Nanobody substitutions against the murein hydrolase activator NlpD

Target, NlpD from Paraburkholderia (possibly a single domain): MLAWPLRGPVLKRFVPGKTNGIVIGGQAGEPVRAAAAGRVVYAGTGIPAYGPLVIIKHNDSLITAYGQNGKLLVQEGEAVTQGQPVGEVGQDSNGIASIQFEVRQDGRPADPLAWLPR

Starting nanobody, numbered sequentially rather than by an antibody scheme: QVQLVESGGGSVQAGGSLRLSCAASGSTSSINIMGWFRQAPGKEREGVAALLTRGGKTYYANSVKGRFTVSLDNAKNTVYLQMNSLKPEDTALYYCAASELSSKRPLNKDIMFYWGQGTQVTVSA

Predicted structure:
């Protein structure tokens, strides 16, 4: 069961084959929170399109990814609880304060809205 | 967007060899990790071999060290897995995978963002 990593409007939706998740609007510096308990398997800036990025493994088949952070608050290997701050909202290339949020099941992108509460 | 297409799977007797190929196309210039994973029936997908596209450093699961070799042809954007001294335990669906991420543990399925369809390798006793 996933919790919203950021409370805000969904600015872009998941489109199979075109997008890998959703974009959630917020305010710069607002906490980005772990959607579930797990272990951080990546924290860094290695993919320019994702900006500062956190990836959390929740079980053998499920990970979440949190892109476009302005600041990362966790490191690879760290255990996190649901709702724990893992980053702070940054800005996209247009200056829009938002985060990229992905859910991947067995490596494949899935629609995060199917996993998040209403 | 990166597409990966595997080939070279098939059936072989124990002790035999196979060479898998994975052709990458699309936006491949940002790929930092390419590698091979496999999944046997009833088991989790596991890392087999991977390489860093910059510098060429390679990584192997303990179960395949000394038998399998991963390599990259940059001109063709193709990664290979040479599998020698095959055992029935190597029977699995083999997947090519790639990522733009940098990692000290590149045999980690959780950081792979691109996957091929898989190619079957069957090793009979």
């Amino acid at each position: 069961m996933l919790a919203w990593p950021l409370r805000g409007p969904v600015l872009k939706r998941f489109v199979p084959g075109k997008t890998n998740g959703i974009v959630i609007g917020g305010q710069a510096g607002e906490p980005v929170r772990a959607a579930a308990a797990g272990r951080v398997v990546y924290a860094g800036t290695g993919i320019p399109a994702y900006g500062p990025l956190v990836i959390i493994k929740h079980n053998d088949s499920l990970i979440t990814a949190y892109g476009q952070n302005g600041k990362l608050l966790v490191q690879e290997g760290e255990a996190v609880t649901q709702g724990q701050p893992v980053g702070e909202v940054g800005q996209d290339s247009n200056g829009i304060a938002s985060i990229q949020f992905e859910v991947r099941q067995d490596g494949r992108p899935a629609d995060p809205l199917a996993w998040l509460p209403r | 967007q990166v597409q990966l297409v595997e080939s070279g799977g098939g059936s072989v007797q124990a002790g035999g060899s196979l060479r898998l190929s994975c052709a990458a196309s699309g936006s491949t210039s940002s790929i930092n990790i390419m590698g091979w994973f496999r999944q046997a029936p009833g088991k989790e997908r596991e890392g087999v071999a991977a390489l860093l596209t910059r510098g060429g450093k390679t990584y192997y699961a303990n179960s395949v060290k000394g038998r399998f070799t991963v390599s990259l042809d940059n001109a063709k954007n193709t990664v290979y897995l040479q599998m020698n001294s095959l055992k029935p335990e190597d029977t699995a669906l083999y997947y090519c995978a790639a990522s733009e991420l940098s990692s000290k543990r590149p045999l980690n399925k959780d950081i792979m963002f691109y996957w091929g369809q898989g190619t079957q390798v069957t090793v009979s006793a």

Every structure and every effect on binding described here comes from computation, with no experiment behind it.

1. F113N underperforms in silico against the starting design, our first reference. In CDR3, the nanobody's F113 packs against target I47, Y50, I55 and R104, and its backbone hydrogen-bonds to R104. The variant has no reliable pose, but a small, polar asparagine probably covers this largely hydrophobic patch poorly.

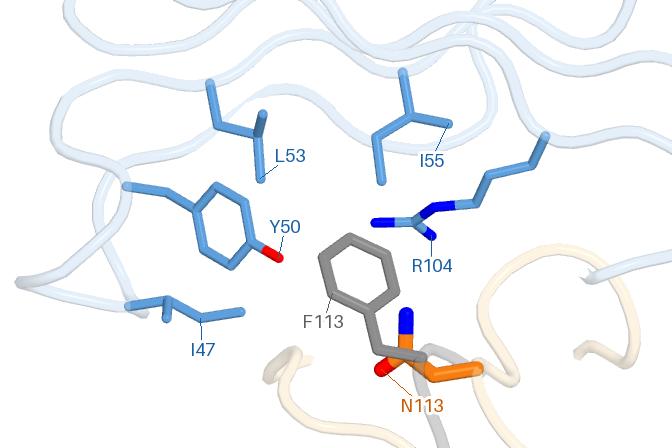
F113N beside target I47, Y50, I55 and R104, with the old side chain gray, the new one orange and target residues blue. These views use one predicted model apiece and draw its polar contacts as dashes; a bond that most other predictions lack is treated as absent in the text.

2. With E100W and F113M, the modelled interface deteriorates. Nanobody E100 originally rests against target I47, and where the bulkier tryptophan would sit is uncertain. Methionine keeps position 113 hydrophobic but lacks a flat, rigid ring. Either substitution could be responsible.

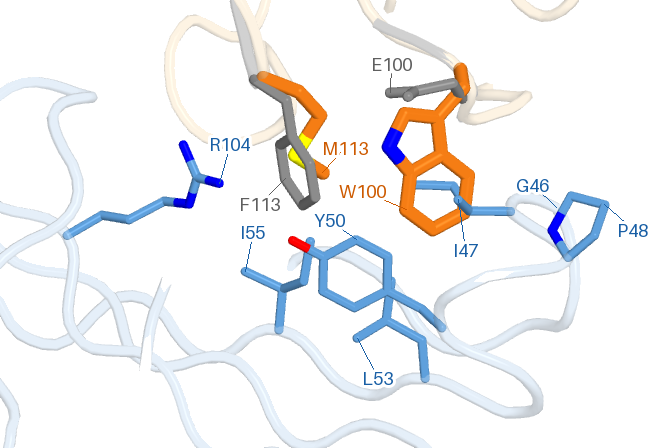
F113M and E100W overlaid on the reference pose, near target I47, Y50, I55 and R104.

3. F113P comes out far behind in the prediction, with no dependable binding pose. Proline removes the aromatic ring, restricts the backbone and has no amide hydrogen to donate. It may therefore compromise both the packing and the backbone hydrogen bond to target R104.

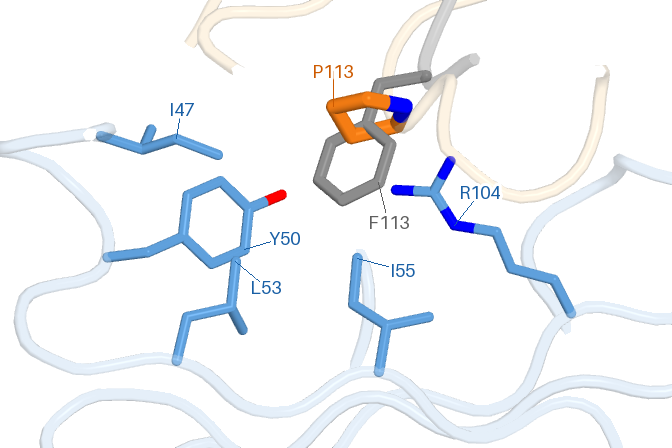
F113P with target I47, Y50, I55 and R104.

4. M112L leaves the prediction essentially unchanged. The methionine has no consistent target contact, and leucine only grazes target G107. Elsewhere, nanobody G116 gains a backbone hydrogen bond to target R108, and nanobody K109 is no longer near the like-charged target K57. These shifts bring no net benefit, so the reference keeps M112.

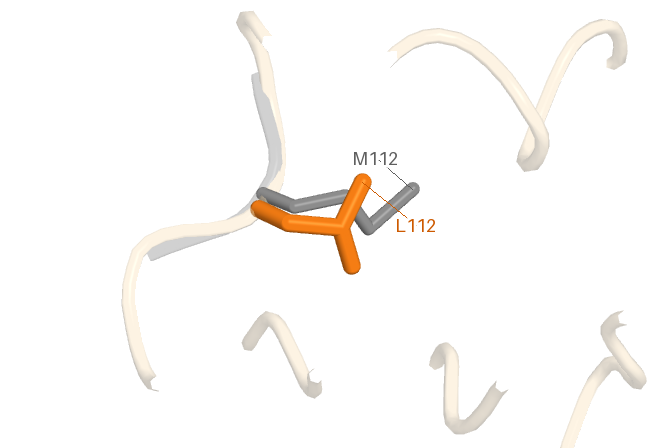
M112L, with no target residue close enough to draw.

5. For N32A, S102L and D110L together, the predicted effect is negative. Nanobody N32, in CDR1, and S102 only brush target G46 and Y42, respectively. D110 does more, packing against target V41, K57 and I63 and forming a salt bridge with K57. The new pose is unresolved, but leucine cannot pair with a lysine's charge, making D110L the likeliest suspect.

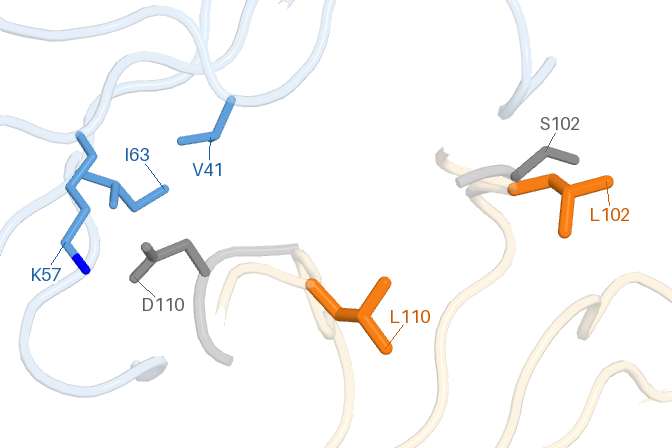
D110L and S102L superimposed on the reference pose, with target V41, K57 and I63.

6. The combination of E100N, L101F and F113L comes out behind in the prediction. It alters three nanobody residues that touch target I47, including L101, which also packs on target Y42. Adding a ring at 101 while removing one at 113 may spoil the fit, though the pose is too uncertain to tell.

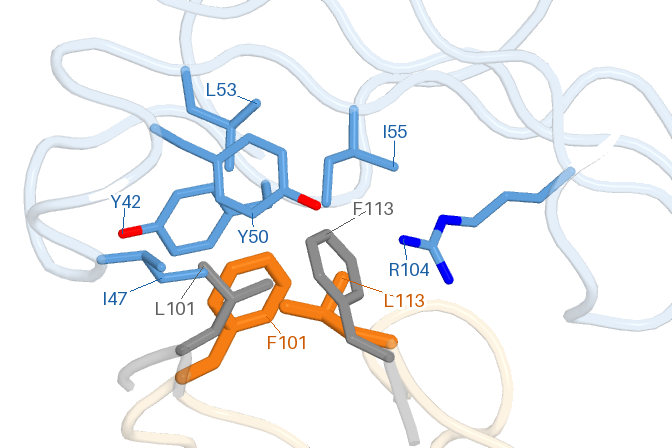
L101F and F113L near target Y42, I47, Y50 and I55.

7. R105K, D110M and I111V jointly underperform in silico and yield no trustworthy pose. In the reference, nanobody R105 forms a salt bridge with target E76, while I111 lightly touches target V41, Y42 and I55. Lysine keeps the charge with less reach, and valine trims a marginal contact. Methionine gives up the charge pairing with target K57, plausibly the larger cost.

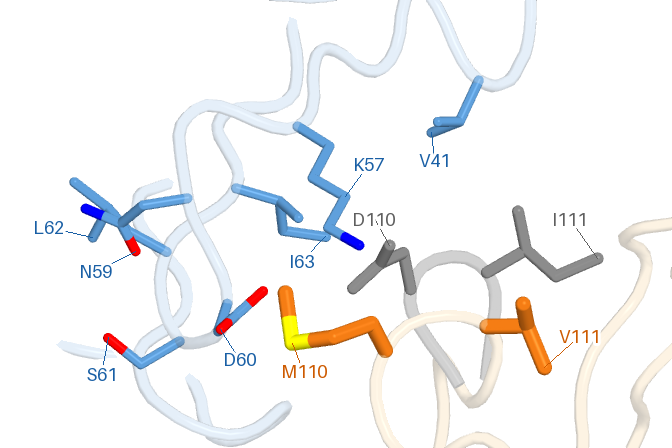
D110M and I111V with target V41, K57, D60 and I63.

8. The modelled interface deteriorates with L101F, S102N and D110V. Phenylalanine adds bulk where leucine meets target Y42 and I47, and asparagine replaces a serine with little contact. Valine might suit target V41 and I63, but cannot form the salt bridge with K57. With the variant's placement in doubt, these effects cannot be separated.

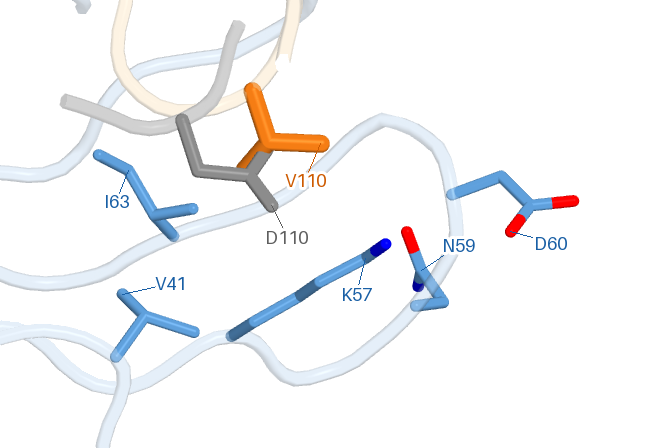
D110V beside target V41, K57 and I63.

9. E100R, S102D and M112K have a strongly negative predicted effect. They reverse a charge next to target I47, add an acid near target Y42 and put a base where there was no regular contact. Charges near nonpolar surface can be costly to desolvate, but the modest original contacts and an unsettled pose leave the size of the drop unexplained.

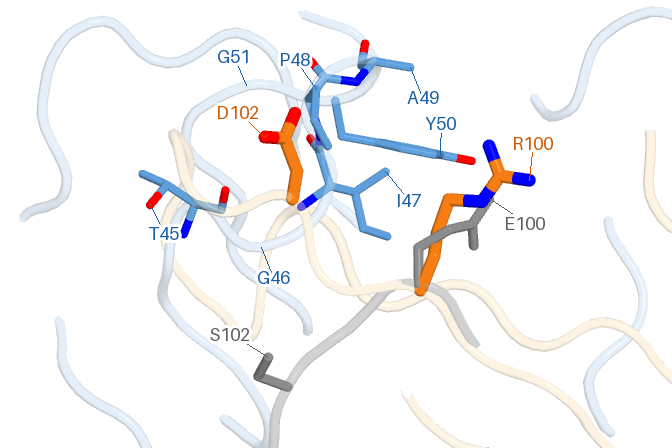
E100R and S102D laid over the reference pose, near target G46, I47, P48 and Y50.

10. A variant carrying S102Y, D110V and M112Y comes out behind in the prediction. Two large rings replace nanobody residues with little or no target contact, and the acid facing target K57 is again removed. No convincing pose emerges, so the missing salt bridge is only one candidate explanation.

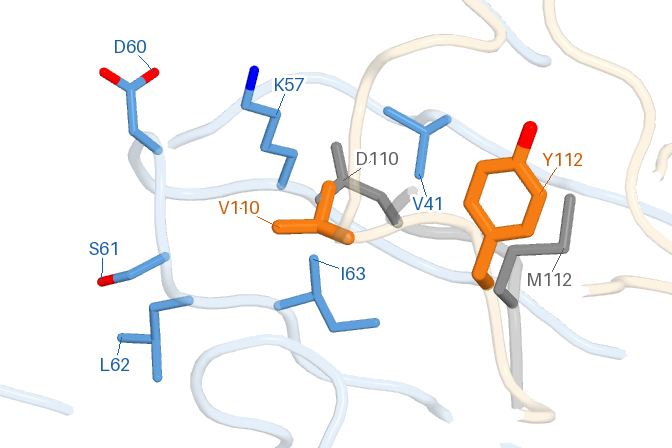
D110V and M112Y with target V41, K57, D60 and I63.

11. Pairing D110V with F113D makes the modelled interface deteriorate sharply. The acid leaves its partner, target K57, and a new one replaces the ring that lies on target I47, Y50 and I55. Both sites probably receive unsuitable chemistry, although the variant cannot be placed with confidence.

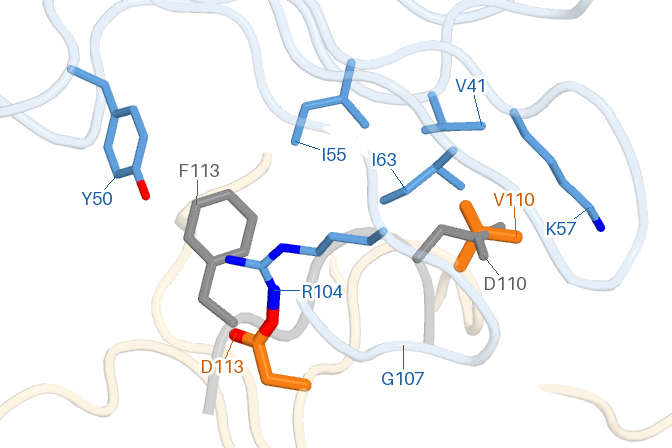
F113D and D110V among target V41, Y50, I55, K57 and R104.

12. E100L, L101R and F113H underperform by a wide margin in silico. Leucine looks compatible with target I47, but arginine brings a charge to the contact with target Y42 and I47, and histidine is a smaller, more polar ring than phenylalanine. The pose is ambiguous, so weaker hydrophobic packing remains an inference.

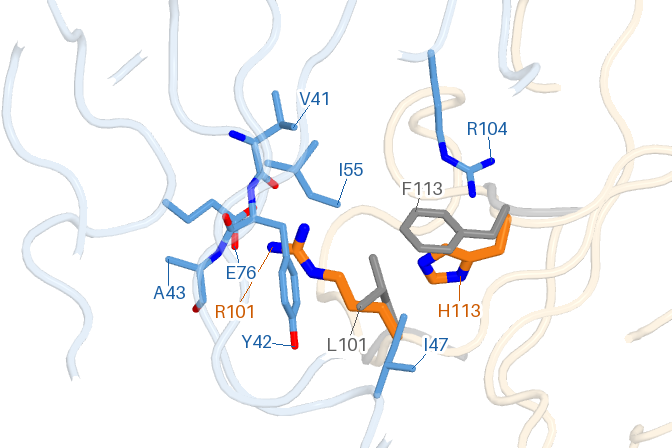
L101R and F113H overlaid on the reference pose, near target Y42, I47, I55 and R104.

13. With L101I and S103H, the modelled interface improves. Isoleucine retains leucine's packing on target Y42 and I47. Histidine hydrogen-bonds to target E76, which the shorter serine hardly reaches. Nanobody framework residue R45 also gains a hydrogen bond to the backbone of target D106, and nanobody K109 loses its proximity to target K57. The bond to E76 is an appealing explanation, but neither substitution is tested alone. Both enter the new reference.

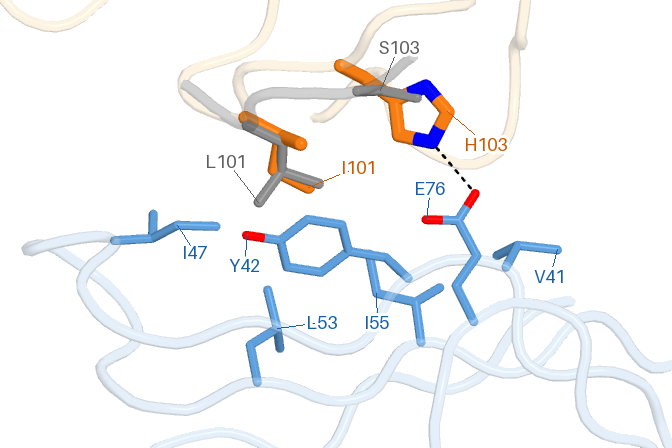
L101I and S103H with target Y42, I47 and E76.

14. S99T comes out ahead in the prediction and is carried forward. Neither serine nor threonine at this CDR3 position contacts the target consistently, so contacts do not explain the gain. The β-branched threonine might help hold the loop in shape.

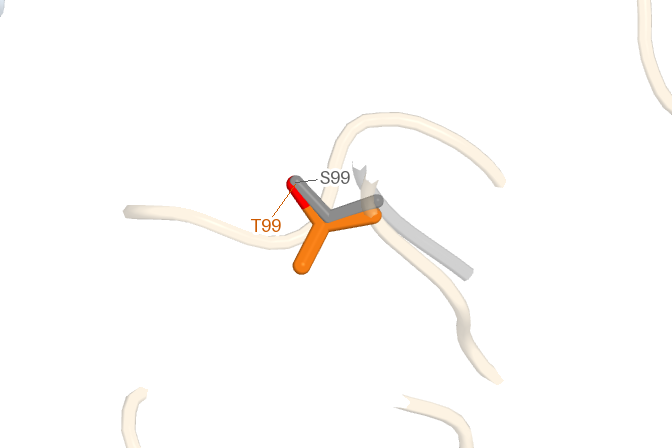
S99T, with no target residue near enough to show.

15. Together, S102N, N108I and D110E outperform the reference by a wide margin in silico. Glutamate keeps the salt bridge to target K57 and the packing on K57 and I63, though not on V41. Nanobody N102 now skims target Y42, position 108 stays without a steady contact, and nanobody E100 stops packing on target I47. The longer acid may meet K57 with better geometry, but the contacts do not show which substitution deserves credit. All three join the reference.

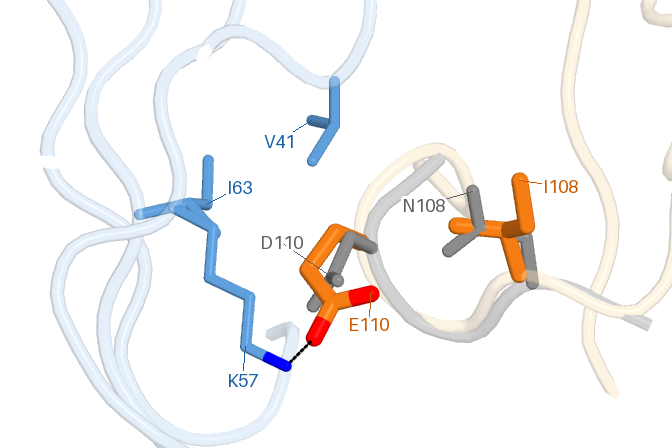
D110E and N108I with target V41, K57 and I63.

16. The predicted effect of I101P with E110D is strongly negative. Proline still packs on target Y42 and I47, and aspartate preserves the contacts with target K57 and I63, salt bridge included. However, the pose shifts: nanobody H103 stops packing on target E76 and nanobody G116 loses its backbone hydrogen bond to target R108, while nanobody K109 gains a salt bridge to target D106. Proline may distort the loop, or the shorter acid may pull it out of position. The reference stands.

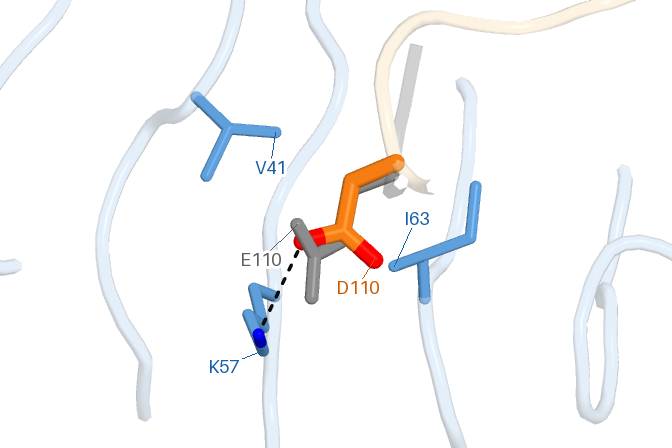
E110D beside target V41, K57 and I63.

17. I101Q, R105K and M112F come out far behind in the prediction. Glutamine keeps contact with target I47 but loses Y42, and lysine fails to maintain arginine's salt bridge to target E76. Phenylalanine, like methionine, only grazes target G107. Nanobody E110 picks up packing on target V41, which apparently cannot offset the losses at 101 and 105.

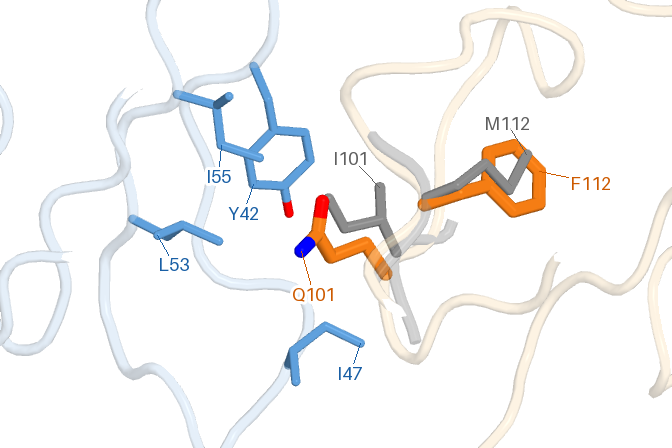
I101Q and M112F with target Y42, I47 and I55.

The best design is variant 15, carrying S99T, L101I, S102N, S103H, N108I and D110E. It far outperforms the start in silico, and its interface is confidently modelled.

Final nanobody: QVQLVESGGGSVQAGGSLRLSCAASGSTSSINIMGWFRQAPGKEREGVAALLTRGGKTYYANSVKGRFTVSLDNAKNTVYLQMNSLKPEDTALYYCAATEINHKRPLIKEIMFYWGQGTQVTVSA

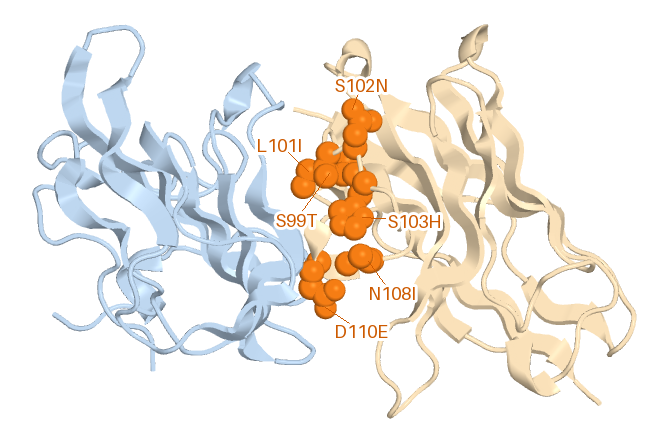
The final complex, with the target pale blue, the nanobody pale orange and side chains that differ from the start as orange spheres.

On this target, the predictions favor a CDR3 that combines hydrophobic packing with well-placed charges. They favor phenylalanine at nanobody position 113, against target Y50 and I55 with a backbone hydrogen bond to R104, and a branched aliphatic residue at 101, against target Y42 and I47. An acid at 110, glutamate in the best design, pairs with target K57, while H103 and R105 engage target E76. Threonine is preferred to serine at 99, despite making no steady contact.

The nanobody framework completes the modelled interface. E44 forms a salt bridge with target K57, though it lies near the like-charged D60. R45 hydrogen-bonds to the backbone of target D106, W115 packs on target G107, and the backbones of W115 and G116 hydrogen-bond to target R108.

The predictions argue most directly against replacing F113. Variants with a neutral residue at 110, lysine at 105, or a polar, aromatic or proline residue at 101 also fall behind, although each carries other substitutions that may share the blame.